# Fitting an antibody to EthD: a greasy helix edged with charge

## The site and its chemistry

The target is the ethyl tert-butyl ether degradation protein EthD from Sphingomonadales, and the binder is an antibody Fv. The site poses a mixed problem. Its middle is a helix face of small, greasy side chains, which rewards close hydrophobic contact and offers little to grip. Around it sit acidic and basic residues, which reward a partner of opposite charge and punish a like one. Every structure and every outcome described here came from a prediction model; none was measured.

Target sequence: MAKLIVYYPRHEGHKFDRDYYKGTHMDVVNDAWGPHGLTGADVSWPYDDSQPFACLVALNFGSQDEIDAALGSPGTPGVLADVARFTDIEPAIYRTA

Starting design, VH and VL: VH: EVQLLESGGGLVQPGGSLRLSCAASGFTIRSKIMSWVRQAPGKGLELVSDIVELFGLAATYYSDSVKDRFTISRDDSKNTLYLQMNSLRAEDTAVYYCTVLGISGFGYWGQGTLVTVSS VL: DIQLTQSPSSLSASVGDRVTITCRASQSLSKYGGAFLHWYQQKPGKAPKLLIYRISNLQSGVPSRFSGSGSGTDFTLTISSLQPEDFATYYCQHEYGLIYTFGGGTKVEIK

Structure prediction before any mutation:
């Protein structure tokens, strides 16, 4: 069981389209990475405006090898390109064991 | 203030090469979708190529008309986008625009650089 | 690939006229939020200028006489009362992933 955490550090005046993220962006992610072991996505929204991230998602995989396969897959370019459609934040990743 | 400044256009013979540059200021090109769009004289707009890099992974696209002849690249330390154009053809004659994709589509464009390919 | 067909390819109009420009997609744009259709204005010798993003949203600084609408395969740009500065060529554009398609353009000329 491994997680790919994607988090979006806020900046003053940032934009983040939550409805797009929950709907369309997750569809893009599931289409791209579902074939490579993605089993779920746990999206967390900040409790208030003092929190460091505008969004944090835990993407669940069976293993680190599946995360590697997903990131290297033909669908990944589409996932990377889609980020600009819902936010101006540069996301970061954190891989858990 | 966001600005995009293209350079490197000029006159070249068929089969020749040119390298276009797009210097960005007012934002960091890292994590952005940076694009080259061209317009042949009297014609419409055509996507040439674009690039995004996140998480150490790069993704690029090339239109079929330029694939295997053009190479898009970027230098984050110079905040500059490049287009290497090889094996140029008459149909590559166009004004080449640098632009950046945002939530609101292509809101920022350079002024363009003219590439003329003629024998 | 999605093709965008604009009509008319050109039109002549007078100041004060209502102008409607159509953009038709070769297939429905509903998948993945199908809303990434944009409109640009371009004057001779100048770069395109964004007018309308995501079908109907007015870009900052664009006059309210411009509006966009549509869904599925059919989209329109409307100028409610044409002004002298609106004589230009207009393009629709769709984006998905790293692939962007532009319509062929509609030239709006002085009658």

Residues are numbered sequentially along each chain as shown, not by an antibody scheme. In the starting model, VH covered the greasy part: V52, L54 and F55 lay against target L80, with L54 and F55 reaching on to P91, while I33 met A81 and A84. VH R30 paired with target E90. VL handled much of the charge, with R54 facing D17 and E95 facing R85, and Y32 and F36 added aromatic contacts.

## The VH center and the VL edge

The first round paired VH V52A with VL G97E. It ranked far worse, and the starting design remained the running best. V52 had rested on target L80, and A52 kept no steady contact. At VL 97, the backbone hydrogen bond to R85 gave way to contact with G78. Alanine's smaller side chain probably left the greasy center underfilled, though the pair cannot show how much each substitution cost.

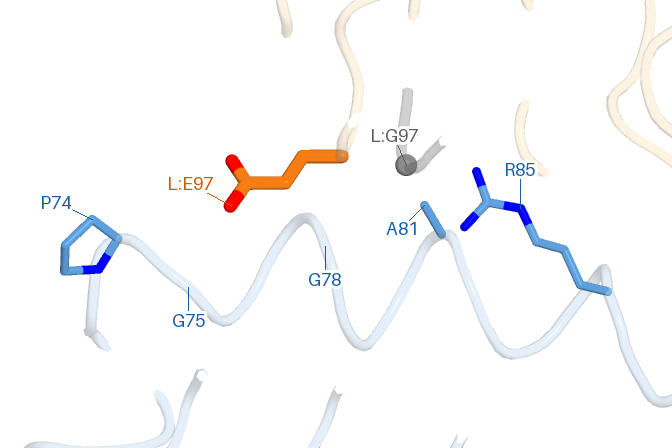
VL G97E in close-up, with the old side chain in gray, the new one in orange and target residues, including G78, A81 and R85, in blue. Here and below, any dashes link polar atoms that lie close in one sampled model; the text goes by what most predictions agree on, which may be fewer bonds.

Next came VH R30S with VL G97D, which ranked about level with the running best and was not carried forward. R30 had held target E90 through a salt bridge; S30 kept only a hydrogen bond to it. D97 preserved the backbone hydrogen bond to R85 and added contact with G78. The lost charge pair had no visible price, perhaps because the serine still offered E90 a polar partner.

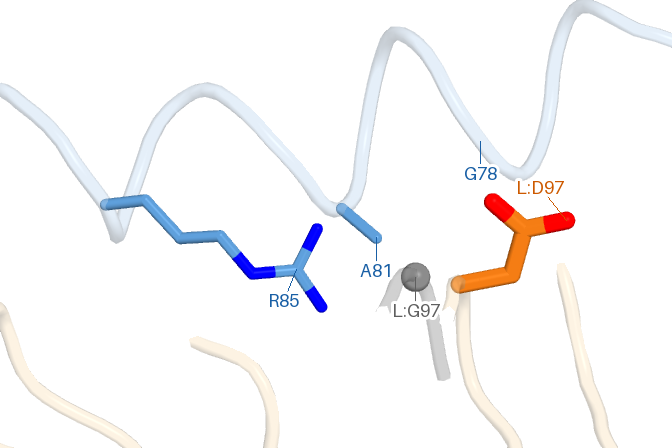
VL G97D in close-up, with target residues G78, A81 and R85.

The third round joined two VH substitutions, I33Y and G102T. This design ranked better and became the running best. I33 had touched A81 and A84; Y33 kept A81 only, while V52 gained contact with A81 and L101 with A84. Position 102 stayed at the margin of A84 throughout. The tyrosine's larger surface may have helped, but the contacts do not settle which substitution mattered.

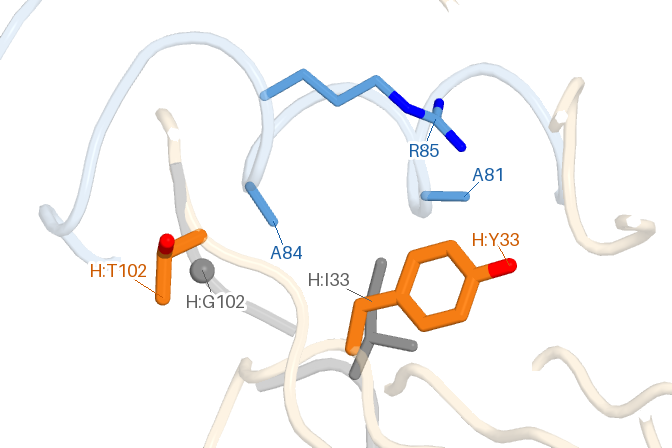
VH I33Y and G102T in close-up, with target residues A81, A84 and R85.

## VH position 33 and the rim around it

VH Y33K and VL Y96V were then tried together on the new running best. The pair ranked worse and was set aside. Y33 had lain against A81, whereas K33 brought a positive charge close to target R85, also positive. Y96 had made only marginal contact with R85, and V96 made none that lasted. VL R54 and G97 both lost their hydrogen bonds to R85's backbone and side chain respectively. More exactly, G97 had used its own backbone, and which part of R85 it met is not specified. Repulsion between like charges is a plausible reason for the weaker predicted binding.

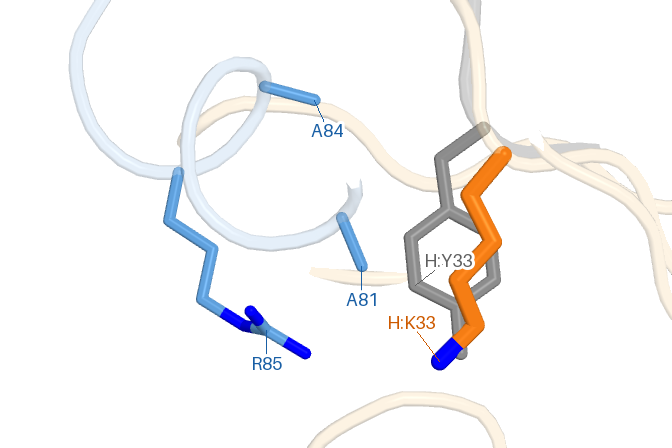
VH Y33K in close-up, with target residues A81, A84 and R85.

A round combining VH S31R with VL G97L also ranked worse, so the running best stood. R31 kept S31's contact with target E90 and added a salt bridge, but neighboring R30 lost its packing there. L97 kept the backbone hydrogen bond to R85 and reached V28 and G78. On paper these are gains, and the contacts do not explain the decline.

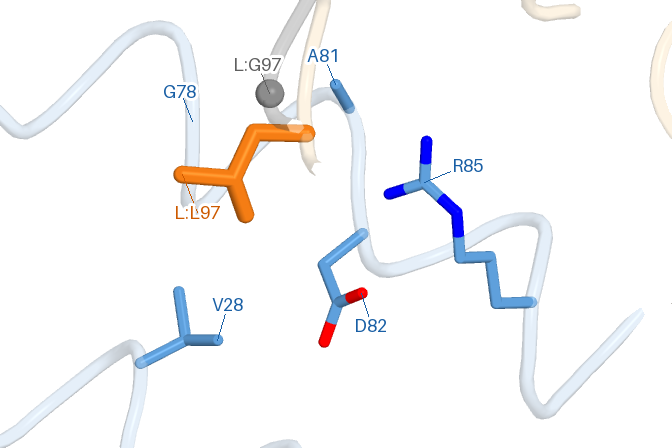
VL G97L in close-up, with target residues including V28, G78 and R85.

With VH Y33V and VL G97D, the ranking was about the same, and the running best was kept. V33 still met A81, as Y33 had, although V52 lost its own contact with that residue. D97 again kept the backbone hydrogen bond to R85 and touched G78. Valine is smaller but still hydrophobic, which may be enough beside an alanine.

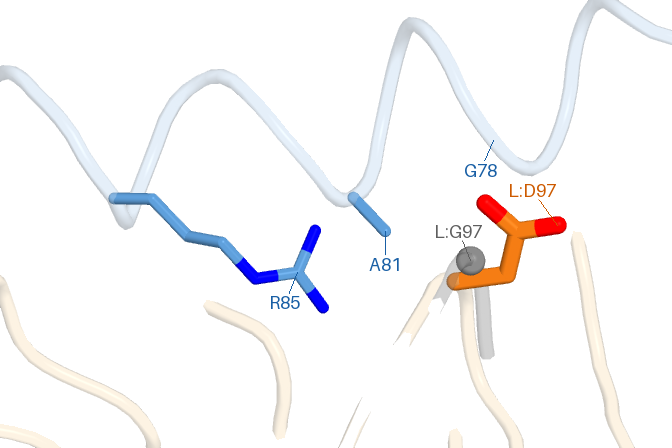
VL G97D in close-up on the running best, with target residues G78, A81 and R85.

## The greasy reach of CDR-H2 and the tip of CDR-H3

Two VH substitutions in CDR-H2, F55I and L57M, ranked about level with the running best and were not adopted. F55 had spread over L80, P91, A92 and I93; I55 gave up only A92. M57 kept L57's contact with L71 and added T76. Both replacements are hydrophobic, which probably explains why so little changed.

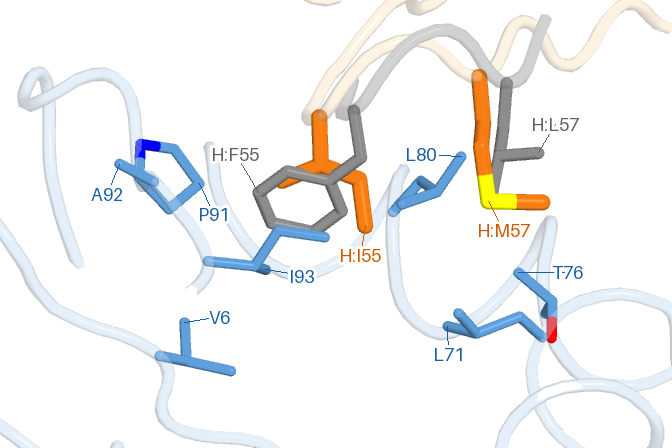
VH F55I and L57M in close-up, with target residues including L71, L80, P91 and I93.

In CDR-H3, VH I103M and S104N together made no clear difference to the ranking, and the running best carried on. I103 had contacted K15 and F86 and shared a backbone-to-backbone hydrogen bond with A84. M103 kept all of that and added R85 and T87. Position 104 had no steady contact before or after. The extra reach of methionine brought no predicted advantage.

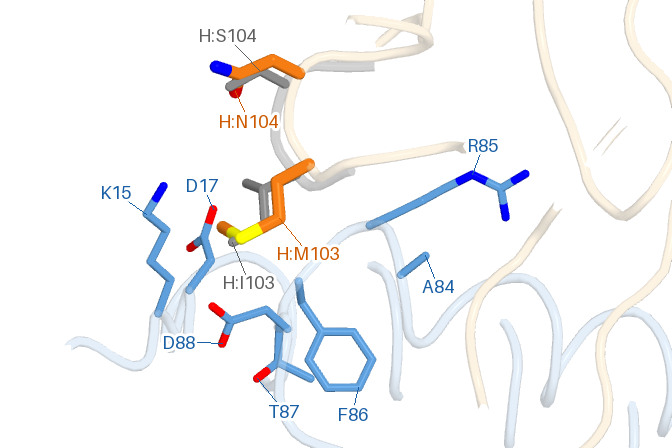
VH I103M and S104N in close-up, with target residues including K15, A84, R85 and F86.

## Aromatic and charged contacts on both chains

VH Y33F and VL Y32R came next, ranking about the same as the running best, which stayed in place. F33 kept the contact with A81, so the tyrosine's hydroxyl seems to matter little there. Y32 had touched T24, D27 and V28 and hydrogen-bonded to D31; R32 held D27 and D31, now with a salt bridge to D31. Opposite charge may have made up for the lost aromatic contact.

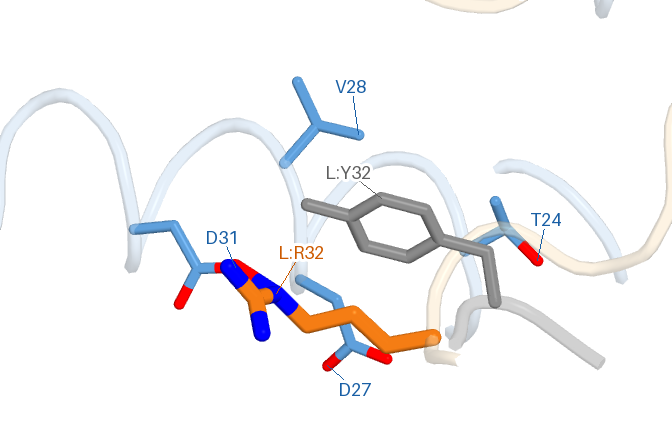
VL Y32R in close-up, with target residues T24, D27, V28 and D31.

The pairing of VH F55S with VL E95Y ranked far worse and was rejected. F55's broad contact with L80, P91, A92 and I93 shrank to I93 plus a hydrogen bond from S55 to the backbone of P91. Meanwhile Y95 replaced E95's salt bridge to target R85 with a hydrogen bond and packing. A small polar side chain is a poor substitute on a greasy surface, and a neutral one gives up charge pairing; the two losses cannot be separated here.

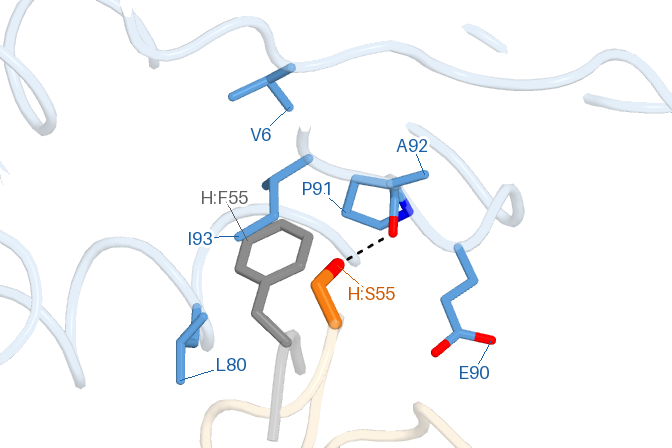
VH F55S in close-up, with target residues including L80, P91, A92 and I93.

## The outer VH loops

Another all-VH pair, S31G and I103P, ranked about the same as the running best and went no further. G31 lost S31's contact with target E90. P103 lost the backbone hydrogen bond to A84 and the contact with K15, but still met F86 and picked up R85 and T87. The retained contact with F86 may have softened those losses.

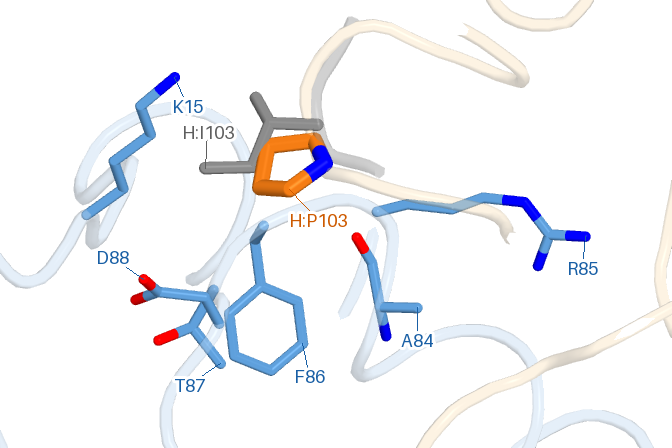
VH I103P in close-up, with target residues including K15, A84, R85 and F86.

VH R30S returned in the following round, this time beside VH F106L, and again the ranking hardly moved; the running best was unchanged. R30's salt bridge to E90 disappeared, leaving S30 at most a glancing contact. Position 106 had no steady contact in either version. Since E90 sits at the edge of the site, its charge pair may add little to predicted binding.

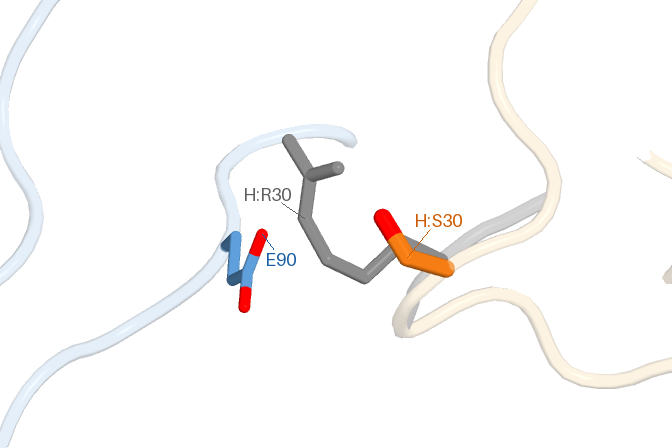
VH R30S in close-up, with target residue E90.

VH I103Q with VL F36N likewise ranked about level, and neither substitution was carried forward. Q103 kept I103's contacts with K15 and F86 and its backbone bond to A84, then added R85 and a side-chain hydrogen bond to the backbone of F86. F36 had lain against Y20 and R85, while N36 only grazed them. New polar contact on VH may have offset lost aromatic contact on VL.

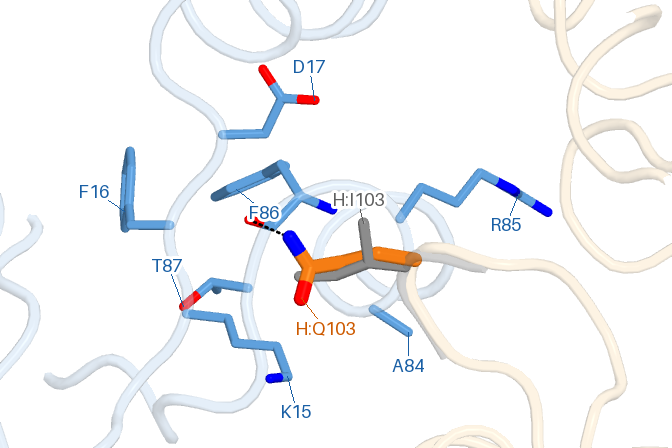
VH I103Q in close-up, with target residues including K15, A84, R85 and F86.

## CDR-H3, CDR-L3 and the light-chain rim

VH L101D and VL L98W were tried together and ranked far worse, leaving the running best as it was. L101 had contacted A84 and R85; D101 formed a salt bridge with R85 but lost A84. L98 had met P77 and A81, whereas W98 met P77 and G78. The new charge pair evidently did not compensate in the model, perhaps because it cost hydrophobic contact at the center.

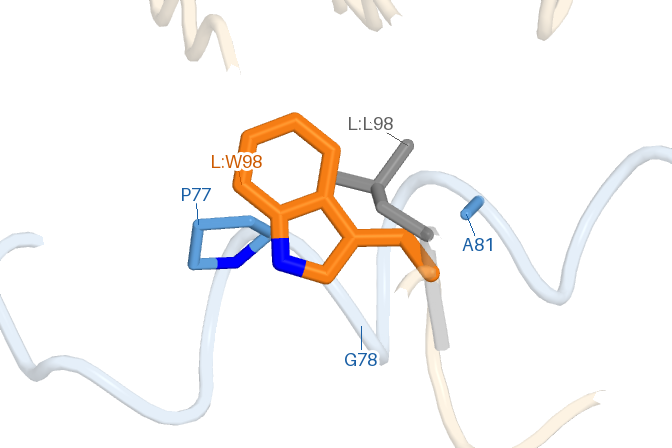
VL L98W in close-up, with target residues P77, G78 and A81.

When VH T102R was joined with VL Y32L, the design ranked worse and was dropped. R102 stayed at the margin of A84, as T102 had. L32 lost every steady contact Y32 had made with T24, D27, V28 and D31, and VL R54 lost its hydrogen bond to the backbone of R85. Leucine cannot offer the polar interactions that tyrosine can, a possible reason for weaker predicted binding.

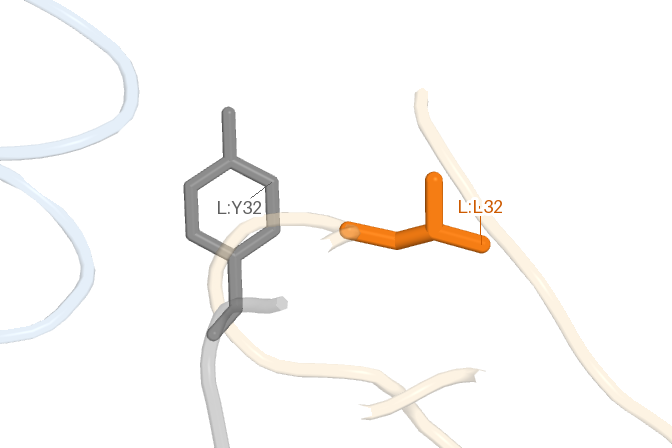
VL Y32L in close-up, with the old binder laid onto the new pose and no target residue close enough to be drawn.

VH V52T and VL L98F, combined, also ranked worse, and the running best held. V52 had rested on L80 and A81; T52 had only slight contact with them and P77. F98 kept L98's contacts with P77 and A81, yet the hydrogen bonds from VL R54 and G97 to R85 were lost. Threonine's polarity may suit this greasy spot poorly, though L98F could also have contributed.

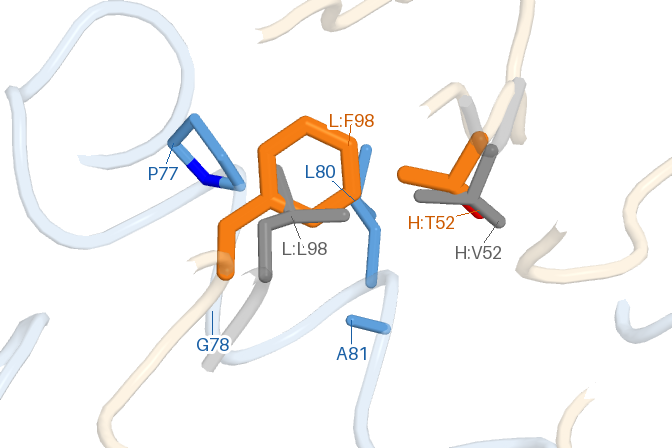
VL L98F and VH V52T in close-up, with target residues P77, G78, L80 and A81.

VL F36N then reappeared with VL Y100I. The pair ranked better and became the running best. F36 had packed against Y20 and R85; N36 instead hydrogen-bonded to Y20. Position 100 had no steady contact before or after, but Y96 gained V28 while Y32 lost T24, D27 and V28. A polar side chain can suit tyrosine's hydroxyl, but F36N had made no clear difference beside I103Q, so the gain cannot be assigned to it alone.

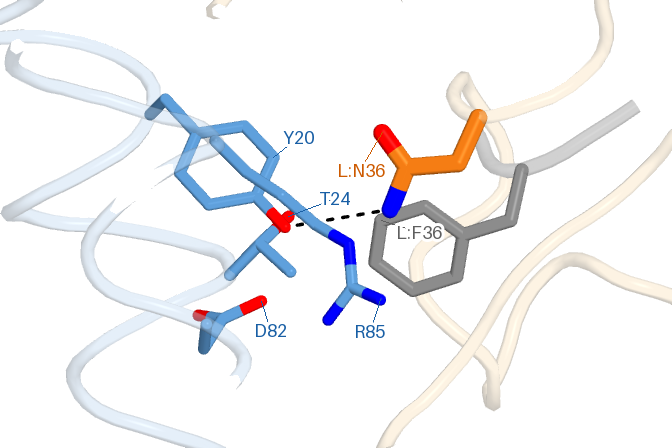
VL F36N in close-up, with target residues Y20, T24, D82 and R85.

That last design is the overall best. It carries VH I33Y/G102T and VL F36N/Y100I, and it ranks far better than the starting design, with a confidently predicted interface.

Final design, VH and VL: VH: EVQLLESGGGLVQPGGSLRLSCAASGFTIRSKYMSWVRQAPGKGLELVSDIVELFGLAATYYSDSVKDRFTISRDDSKNTLYLQMNSLRAEDTAVYYCTVLTISGFGYWGQGTLVTVSS VL: DIQLTQSPSSLSASVGDRVTITCRASQSLSKYGGANLHWYQQKPGKAPKLLIYRISNLQSGVPSRFSGSGSGTDFTLTISSLQPEDFATYYCQHEYGLIITFGGGTKVEIK

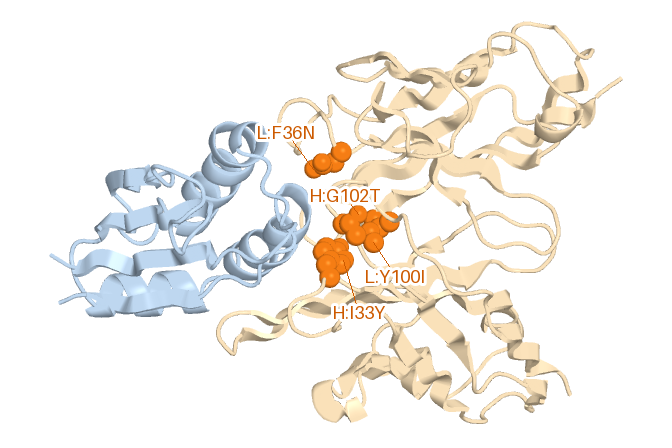
The whole final complex, with the target in pale blue, the binder in pale orange and the side chains that differ from the start as orange spheres.

## What this target wants from a binder

The predictions favor a hydrophobic VH center. V52, L54 and F55 cover target L80, with L54 and F55 extending to P91. At position 52, both alanine and threonine appeared in pairs that ranked worse, so a side chain of valine's size and greasiness looks sensible. At 55, isoleucine was tolerated, while serine belonged to a pair that fell far behind. L101 also looks worth keeping hydrophobic, although its only replacement, aspartate, was tested alongside L98W.

VH position 33 accepts tyrosine, phenylalanine or valine against A81. Lysine is best avoided so near target R85, though that evidence comes from a pair.

On VL, the predictions favor an acidic residue at 95 to face R85, and R54 to face D17; R54 itself was never varied. Position 97 tolerated aspartate twice, while glutamate and leucine appeared only in pairs that ranked worse. L98 is safest left alone, since neither larger aromatic replacement came with a gain. Asparagine at 36 can reach Y20, but its benefit may depend on its partners. At 32, arginine was tolerated, and the best design keeps tyrosine there without steady contact.

Other positions look forgiving. Serine replaced VH R30 twice with little change, and VH 103 accepted methionine, proline and glutamine. The broad caution is against trading hydrophobic contact at the center for a single new polar or charged one: D101 and S55 each made such a contact, and both were in pairs that ranked far worse.